# Designing a minibinder against a putative adenylate kinase

The target is a putative adenylate kinase from a Thermoplasmata archaeon.

Target sequence: MIAITGTPGTGKTSVLWYLSLFFKNVIDINRIALRHFVLEYDQERGSYVIDIDELSKYISDKLPKDSILVGHLSHLLGICEKVIVLRTHPTELKKRLKRKGWSKKKIHENLEAEAMAVITYEALEFTKDVFEIDTTGKHPRETFYEVLKVLRESPEEYRAPKYDWSEAILEWY

Starting binder: LRGMTDAELIAYFVRELAKVETEEQALQVVKQIKDWLTPGNFARFLIAFARYAIEEGDIEGGKRKIKLARRLYLEEHARRQ

In silico complex, binder last:
């Protein structure tokens, strides 16, 4: 299985839409997680706590091995041999996240996570085949073409770790 | 370290990296981080350390230690593969 992941707001929804036009087994992991695998709601963070182990078991048991899993939890399932991480510079990501109606605290935490590449480091726990695509200033169609290239070729110029925006945190305070 | 939560481990390693004065000392801290924290929690540790450096008013020292810790971590991760 292949995971397409990234911080919320990095363009996963657009990639899911484009891929679904051409591939049969493109799976919205966030939708499945929220429908069947919620353990609780974290009031402080404004987010759901997901049973990752049960979700992983369900996906592994029920879905084809050539499935493309799309969502910010997809790399945590531990069943993907290739992980594509969508990255967005924190300055642009802030603009994108403001449109979601989230609290300032929730936006800030996601910006910190993106600046320190939390998802990329999480993915490296499970596989060496982690690739990063910068979505900053790109049309969603451009991102989709890069996703196709990584799906087909696993090009070394995309191999993680590639983008370090950690300095952005030190300038916010 | 045995019996600590992730939050306690991160706080402990923030204090340990704060004490570092040499690259050899940093490597020893990073090796412990690699033993006790997941890669995702290493990234969260870096967030916590950045906040600490800002609170202490040592932005330039914080930048140097973050870059150093990240480099040593990635080198150690590759070496253990």

Every structure and effect on binding described here is a computer prediction, not a measurement.

## Design 1

The binder's proline 39 becomes valine, alanine 43 valine, arginine 51 glutamine and lysine 63 methionine. On the target, the old residues respectively touch Tyr121 and Glu125, Val118 and Tyr121, Glu112, and Leu170. Is this a worse binder than its parent sequence, the best so far?

Yes, it is predicted to bind far worse and is discarded. Gln51 trades the Glu112 salt bridge for a hydrogen bond to target Tyr173, Val43 leaves Tyr121, and binder Arg44 loses its bridge to target Glu122. The lost charge pairs may matter, but no mutation is tested alone.

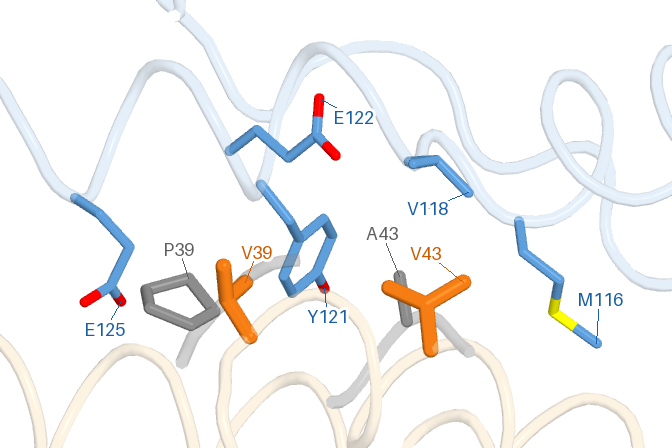
Proline 39 and alanine 43 to valine near target Val118, Tyr121 and Glu125, with old side chains gray, new ones orange and target residues blue. Each close-up shows one of several predicted models, with close polar atoms joined by dashes; the text goes by what most predictions agree on, which may be fewer bonds.

## Design 2

Binder Arg70, in helix 4, hydrogen-bonds to target Tyr121 and forms a salt bridge with Asp164. What would you anticipate from changing arginine 70 to tyrosine?

A large predicted decline, with no reliable docking, so arginine stays. A rigid, neutral ring probably cannot replace a flexible, positive side chain beside aspartate.

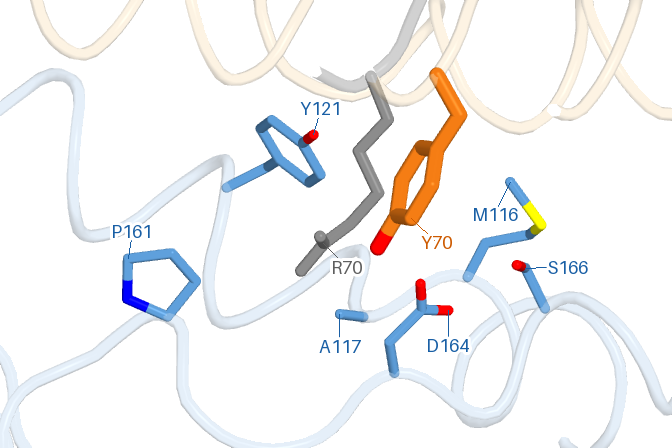
Arginine 70 to tyrosine near target Tyr121 and Asp164.

## Design 3

Binder lysine 67, which grazes target Glu167, becomes glutamate, and arginine 70, partner of target Tyr121 and Asp164, becomes lysine. Does this improve, impair or maintain binding?

It likely impairs it, and the parent stands. Lys70 keeps the salt bridge but hydrogen-bonds to target Ser166 instead of Tyr121, while Glu67 finds no stable partner. Positive charge at 70 may be insufficient, or Glu67 may repel the nearby acids.

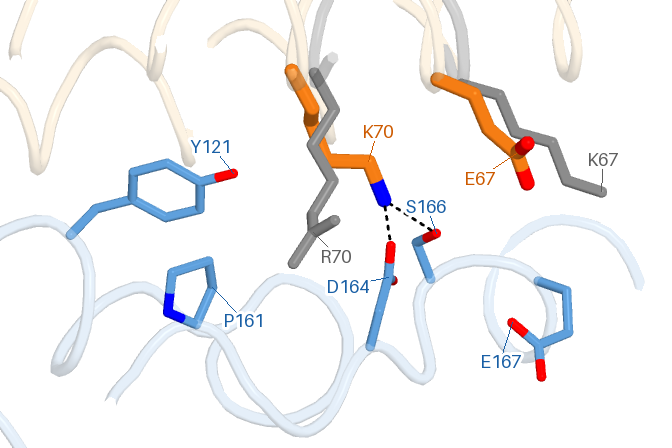
Lysine 67 to glutamate and arginine 70 to lysine near target Asp164 and Glu167.

## Design 4

In binder helix 3, arginine 44 becomes glutamate and leucine 46 becomes proline. The arginine pairs with target Glu122, and the leucine rests on Met116. Does the binder get worse?

Yes, predicted binding is far worse, and the pair is dropped. No dependable complex emerges. Glutamate could repel Glu122, and proline could disrupt the helix.

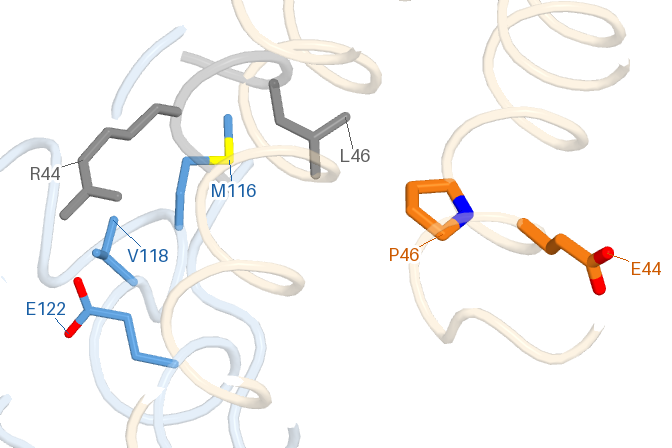
Arginine 44 to glutamate and leucine 46 to proline, overlaid on the parent's pose near target Met116 and Glu122.

## Design 5

Binder Leu74, in helix 4, lies against target Tyr121 and Pro161. What would you expect from leucine 74 to aspartate?

A predicted improvement, making this the parent sequence. Asp74 keeps the Pro161 contact and hydrogen-bonds to Tyr121, while binder Arg70 gains a hydrogen bond to the backbone of target Tyr163. Aspartate probably suits the tyrosine's hydroxyl and may steady Arg70, one helical turn away.

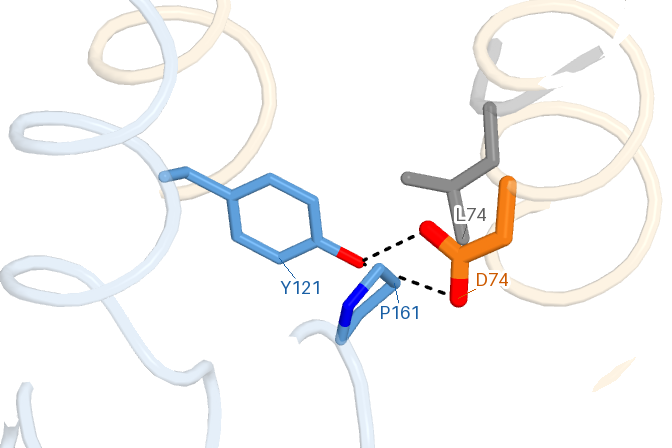
Leucine 74 to aspartate beside target Tyr121 and Pro161.

## Design 6

Binder isoleucine 54, which touches target Leu170 and Tyr173, becomes arginine. Histidine 77, which brushes target Leu124, becomes phenylalanine. Is binding improved, impaired or maintained?

Likely improved, and both mutations carry forward. Phe77 settles against Leu124, while Arg54 keeps only Tyr173. The new hydrophobic packing is a plausible cause, though either mutation could contribute.

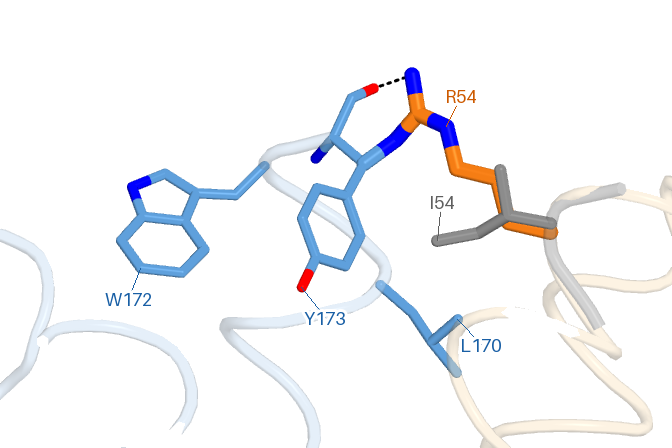
Isoleucine 54 to arginine near target Leu170 and Tyr173.

## Design 7

Binder Gln28, in helix 2, has no lasting contact with the target. Does glutamine 28 to glutamate make a worse binder?

No, predicted binding is about the same, and the parent is retained. Glu28 also has no partner, presumably being too distant to matter.

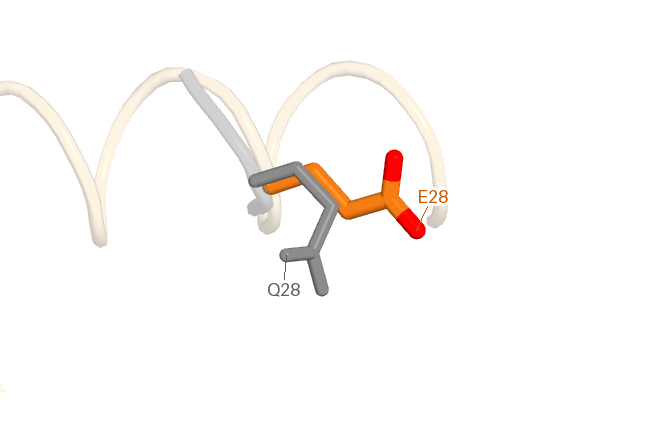
Glutamine 28 to glutamate, with no target residue close enough to draw.

## Design 8

Binder Arg15, in helix 1, likewise sits off the interface. What would you anticipate from arginine 15 to glutamate?

Essentially no predicted change, so arginine stays. Glu15 does not reach the target, which probably explains why the charge reversal is tolerated.

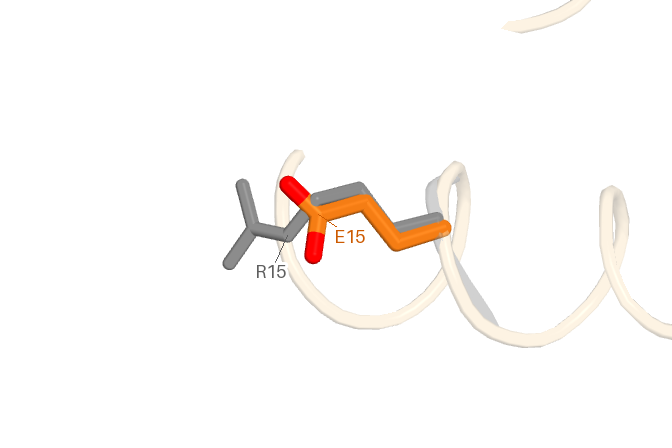
Arginine 15 to glutamate, with no target residue close enough to draw.

## Design 9

Binder threonine 38 becomes valine, alanine 53 valine, arginine 54 tyrosine and isoleucine 66 leucine. Thr38 hydrogen-bonds to target Glu125, Ala53 has no steady partner, Arg54 touches target Tyr173, and Ile66 meets target Met116 and Leu170. Does the set improve, impair or maintain binding?

It likely improves it and becomes the parent sequence. Val38 touches Glu125 without the hydrogen bond, Val53 reaches Leu170, Tyr54 hydrogen-bonds to the Tyr173 backbone, and Leu66 adds target Ser166. A closer fit around Leu170 may help, but the credit cannot be divided.

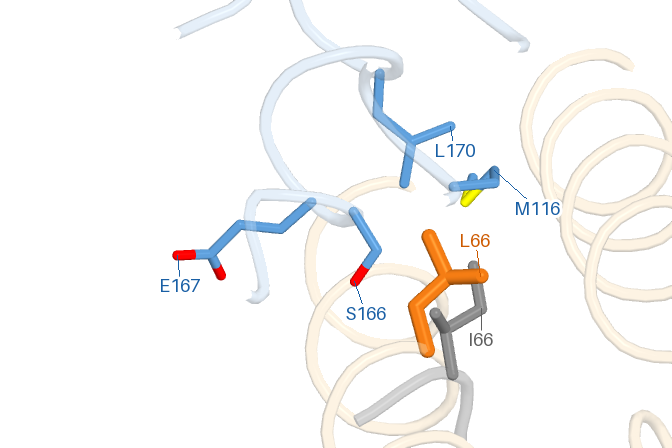
Isoleucine 66 to leucine near target Met116, Ser166 and Leu170.

## Design 10

Binder valine 38 becomes threonine, alanine 43 isoleucine, isoleucine 47 valine and glutamine 81 tyrosine. On the target, the old residues respectively touch Glu125, Val118 and Tyr121, Glu112 and Met116, and Lys128. Is the result a worse binder?

Yes, far worse in the prediction, and it is set aside. The binder has no convincing placement. Crowding at 43 is one possibility, consistent with valine there in design 1, although both designs carry other mutations.

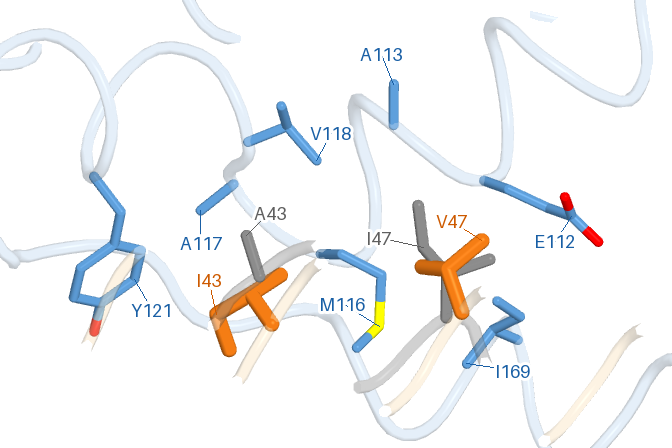
Alanine 43 to isoleucine and isoleucine 47 to valine near target Met116, Val118 and Tyr121.

## Design 11

Binder Ile47, in helix 3, sits against target Glu112 and Met116. What would you expect from isoleucine 47 to tyrosine?

A steep predicted decline, so isoleucine remains. The model cannot dock this variant with confidence, perhaps because the ring is too bulky for a space that fits isoleucine.

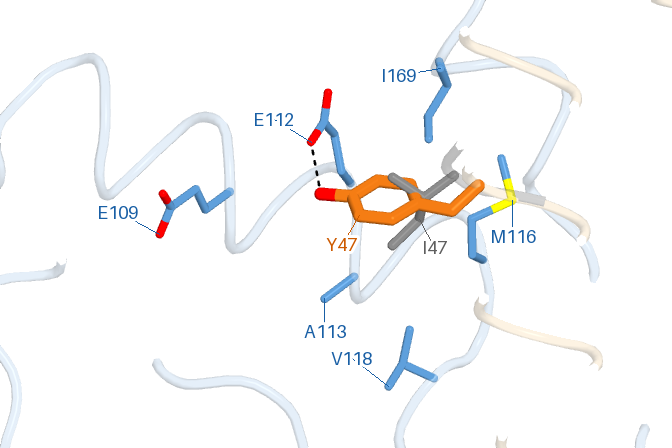
Isoleucine 47 to tyrosine near target Glu112 and Met116.

## Design 12

Binder aspartate 74, hydrogen-bonded to target Tyr121, returns to leucine, and phenylalanine 77, resting on target Leu124, becomes arginine. Will binding improve, suffer or hold?

It likely suffers greatly, and the parent stands. Leu74 loses the hydrogen bond, Arg77 only skims Leu124, and binder Lys63 loses its salt bridge to target Glu171. Design 5 suggests that losing aspartate explains part of this, and arginine is probably a poor partner for leucine.

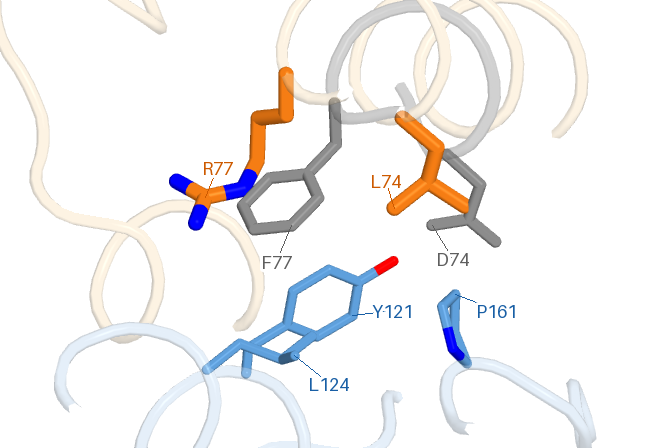
Aspartate 74 to leucine and phenylalanine 77 to arginine near target Tyr121, Leu124 and Pro161.

## Design 13

Binder glycine 40, whose backbone hydrogen-bonds to target Glu125, becomes arginine. Tyrosine 54, hydrogen-bonded to the backbone of target Tyr173, becomes phenylalanine. Is this binder worse than its parent?

Yes, it is predicted to be much worse and is not kept. Arg40 forms a salt bridge with Glu125, but both hydrogen bonds disappear, as does the bridge from binder Arg44 to target Glu122. The new charge pair apparently cannot make up for them.

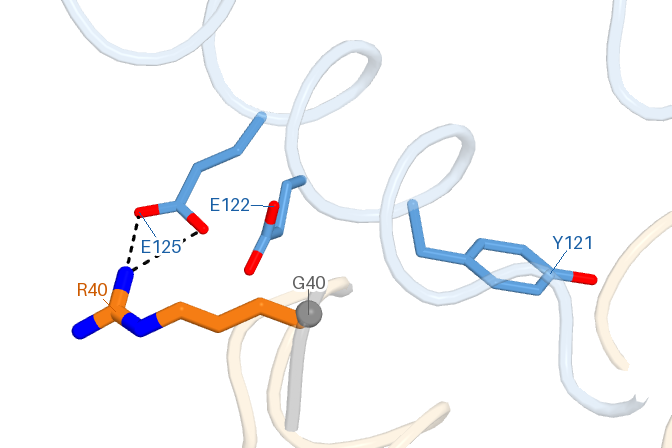
Glycine 40 to arginine near target Glu122 and Glu125.

## Design 14

Binder valine 38, a loop residue against target Glu125, becomes threonine, and isoleucine 59, just grazing target Leu170, becomes lysine. What outcome would you anticipate?

A predicted decline, leaving the parent in place. Thr38 hydrogen-bonds to Glu125 and Lys59 to the Leu170 backbone, while binder Val53 loses Leu170. The contacts do not clearly explain the result, though lysine may disturb the hydrophobic packing.

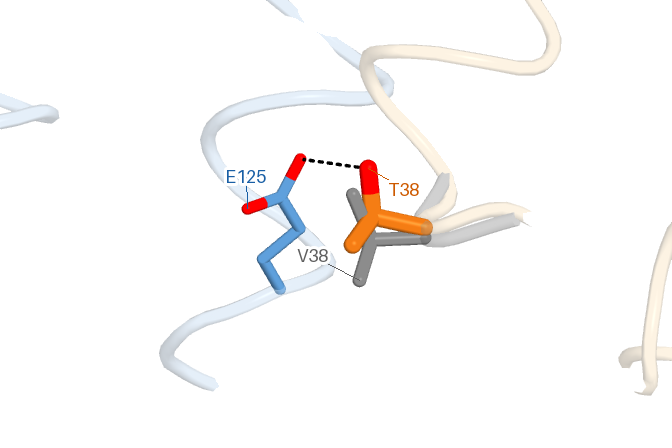
Valine 38 to threonine beside target Glu125.

## Design 15

Binder isoleucine 47 becomes valine, valine 53 alanine, arginine 64 lysine and leucine 66 isoleucine. On the target, Ile47 touches Glu112 and Met116, Val53 touches Leu170, and Leu66 meets Met116, Ser166 and Leu170; Arg64 has no steady partner. Is binding improved, impaired or maintained?

Likely much impaired, so none is adopted. Val47 keeps its partners and Lys64 has none, but Ala53 and Ile66 both lose Leu170. Thinner packing there is a plausible cause.

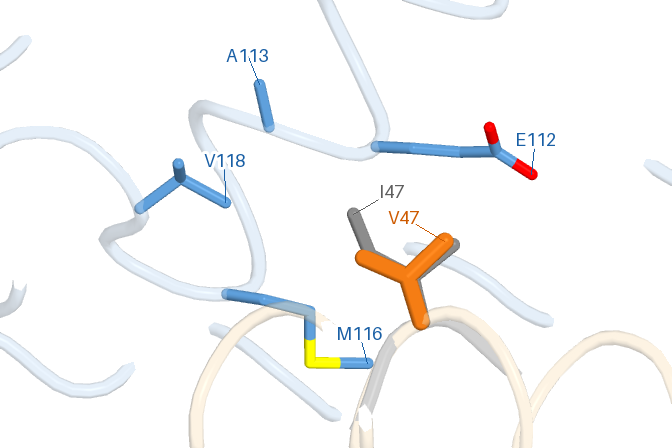
Isoleucine 47 to valine near target Glu112 and Met116.

## The best design overall

Design 9 is the best, with a confidently modelled interface and far better predicted binding than the start. Its accumulated mutations are Val38, Val53, Tyr54, Leu66, Asp74 and Phe77.

Final binder: LRGMTDAELIAYFVRELAKVETEEQALQVVKQIKDWLVPGNFARFLIAFARYVYEEGDIEGGKRKLKLARRLYDEEFARRQ

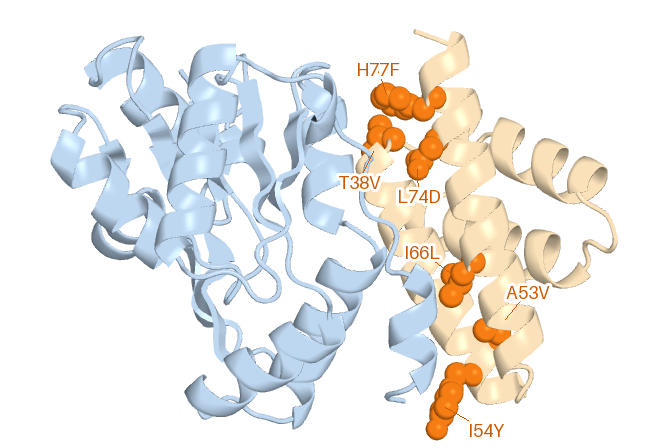
The final complex, with the target pale blue, the binder pale orange and side chains that differ from the start as orange spheres.

## What this target wants

The predictions favor an interface carried by binder helices 3 and 4. The clearest preferences, from single mutations, are Arg70 against target Tyr121 and Asp164, Asp74 hydrogen-bonding to Tyr121, and isoleucine rather than tyrosine at 47, beside target Met116.

Combined mutations suggest the rest. Hydrophobic Leu46, Val53, Leu66 and Phe77 cover the target's Met116, Leu170 and Leu124, and Tyr54 meets its Tyr173. Positive Arg44, Arg51, Lys63 and Lys67 pair with the target's Glu122, Glu112, Glu171 and Glu167, respectively. Small Gly40 and Ala43 appear to suit their close approach to the target.

The predictions argue against tyrosine at binder positions 47 and 70 and, less certainly, against proline at 46, bulk at 40 or 43, acids facing the target's acids, and reduced packing around its Leu170.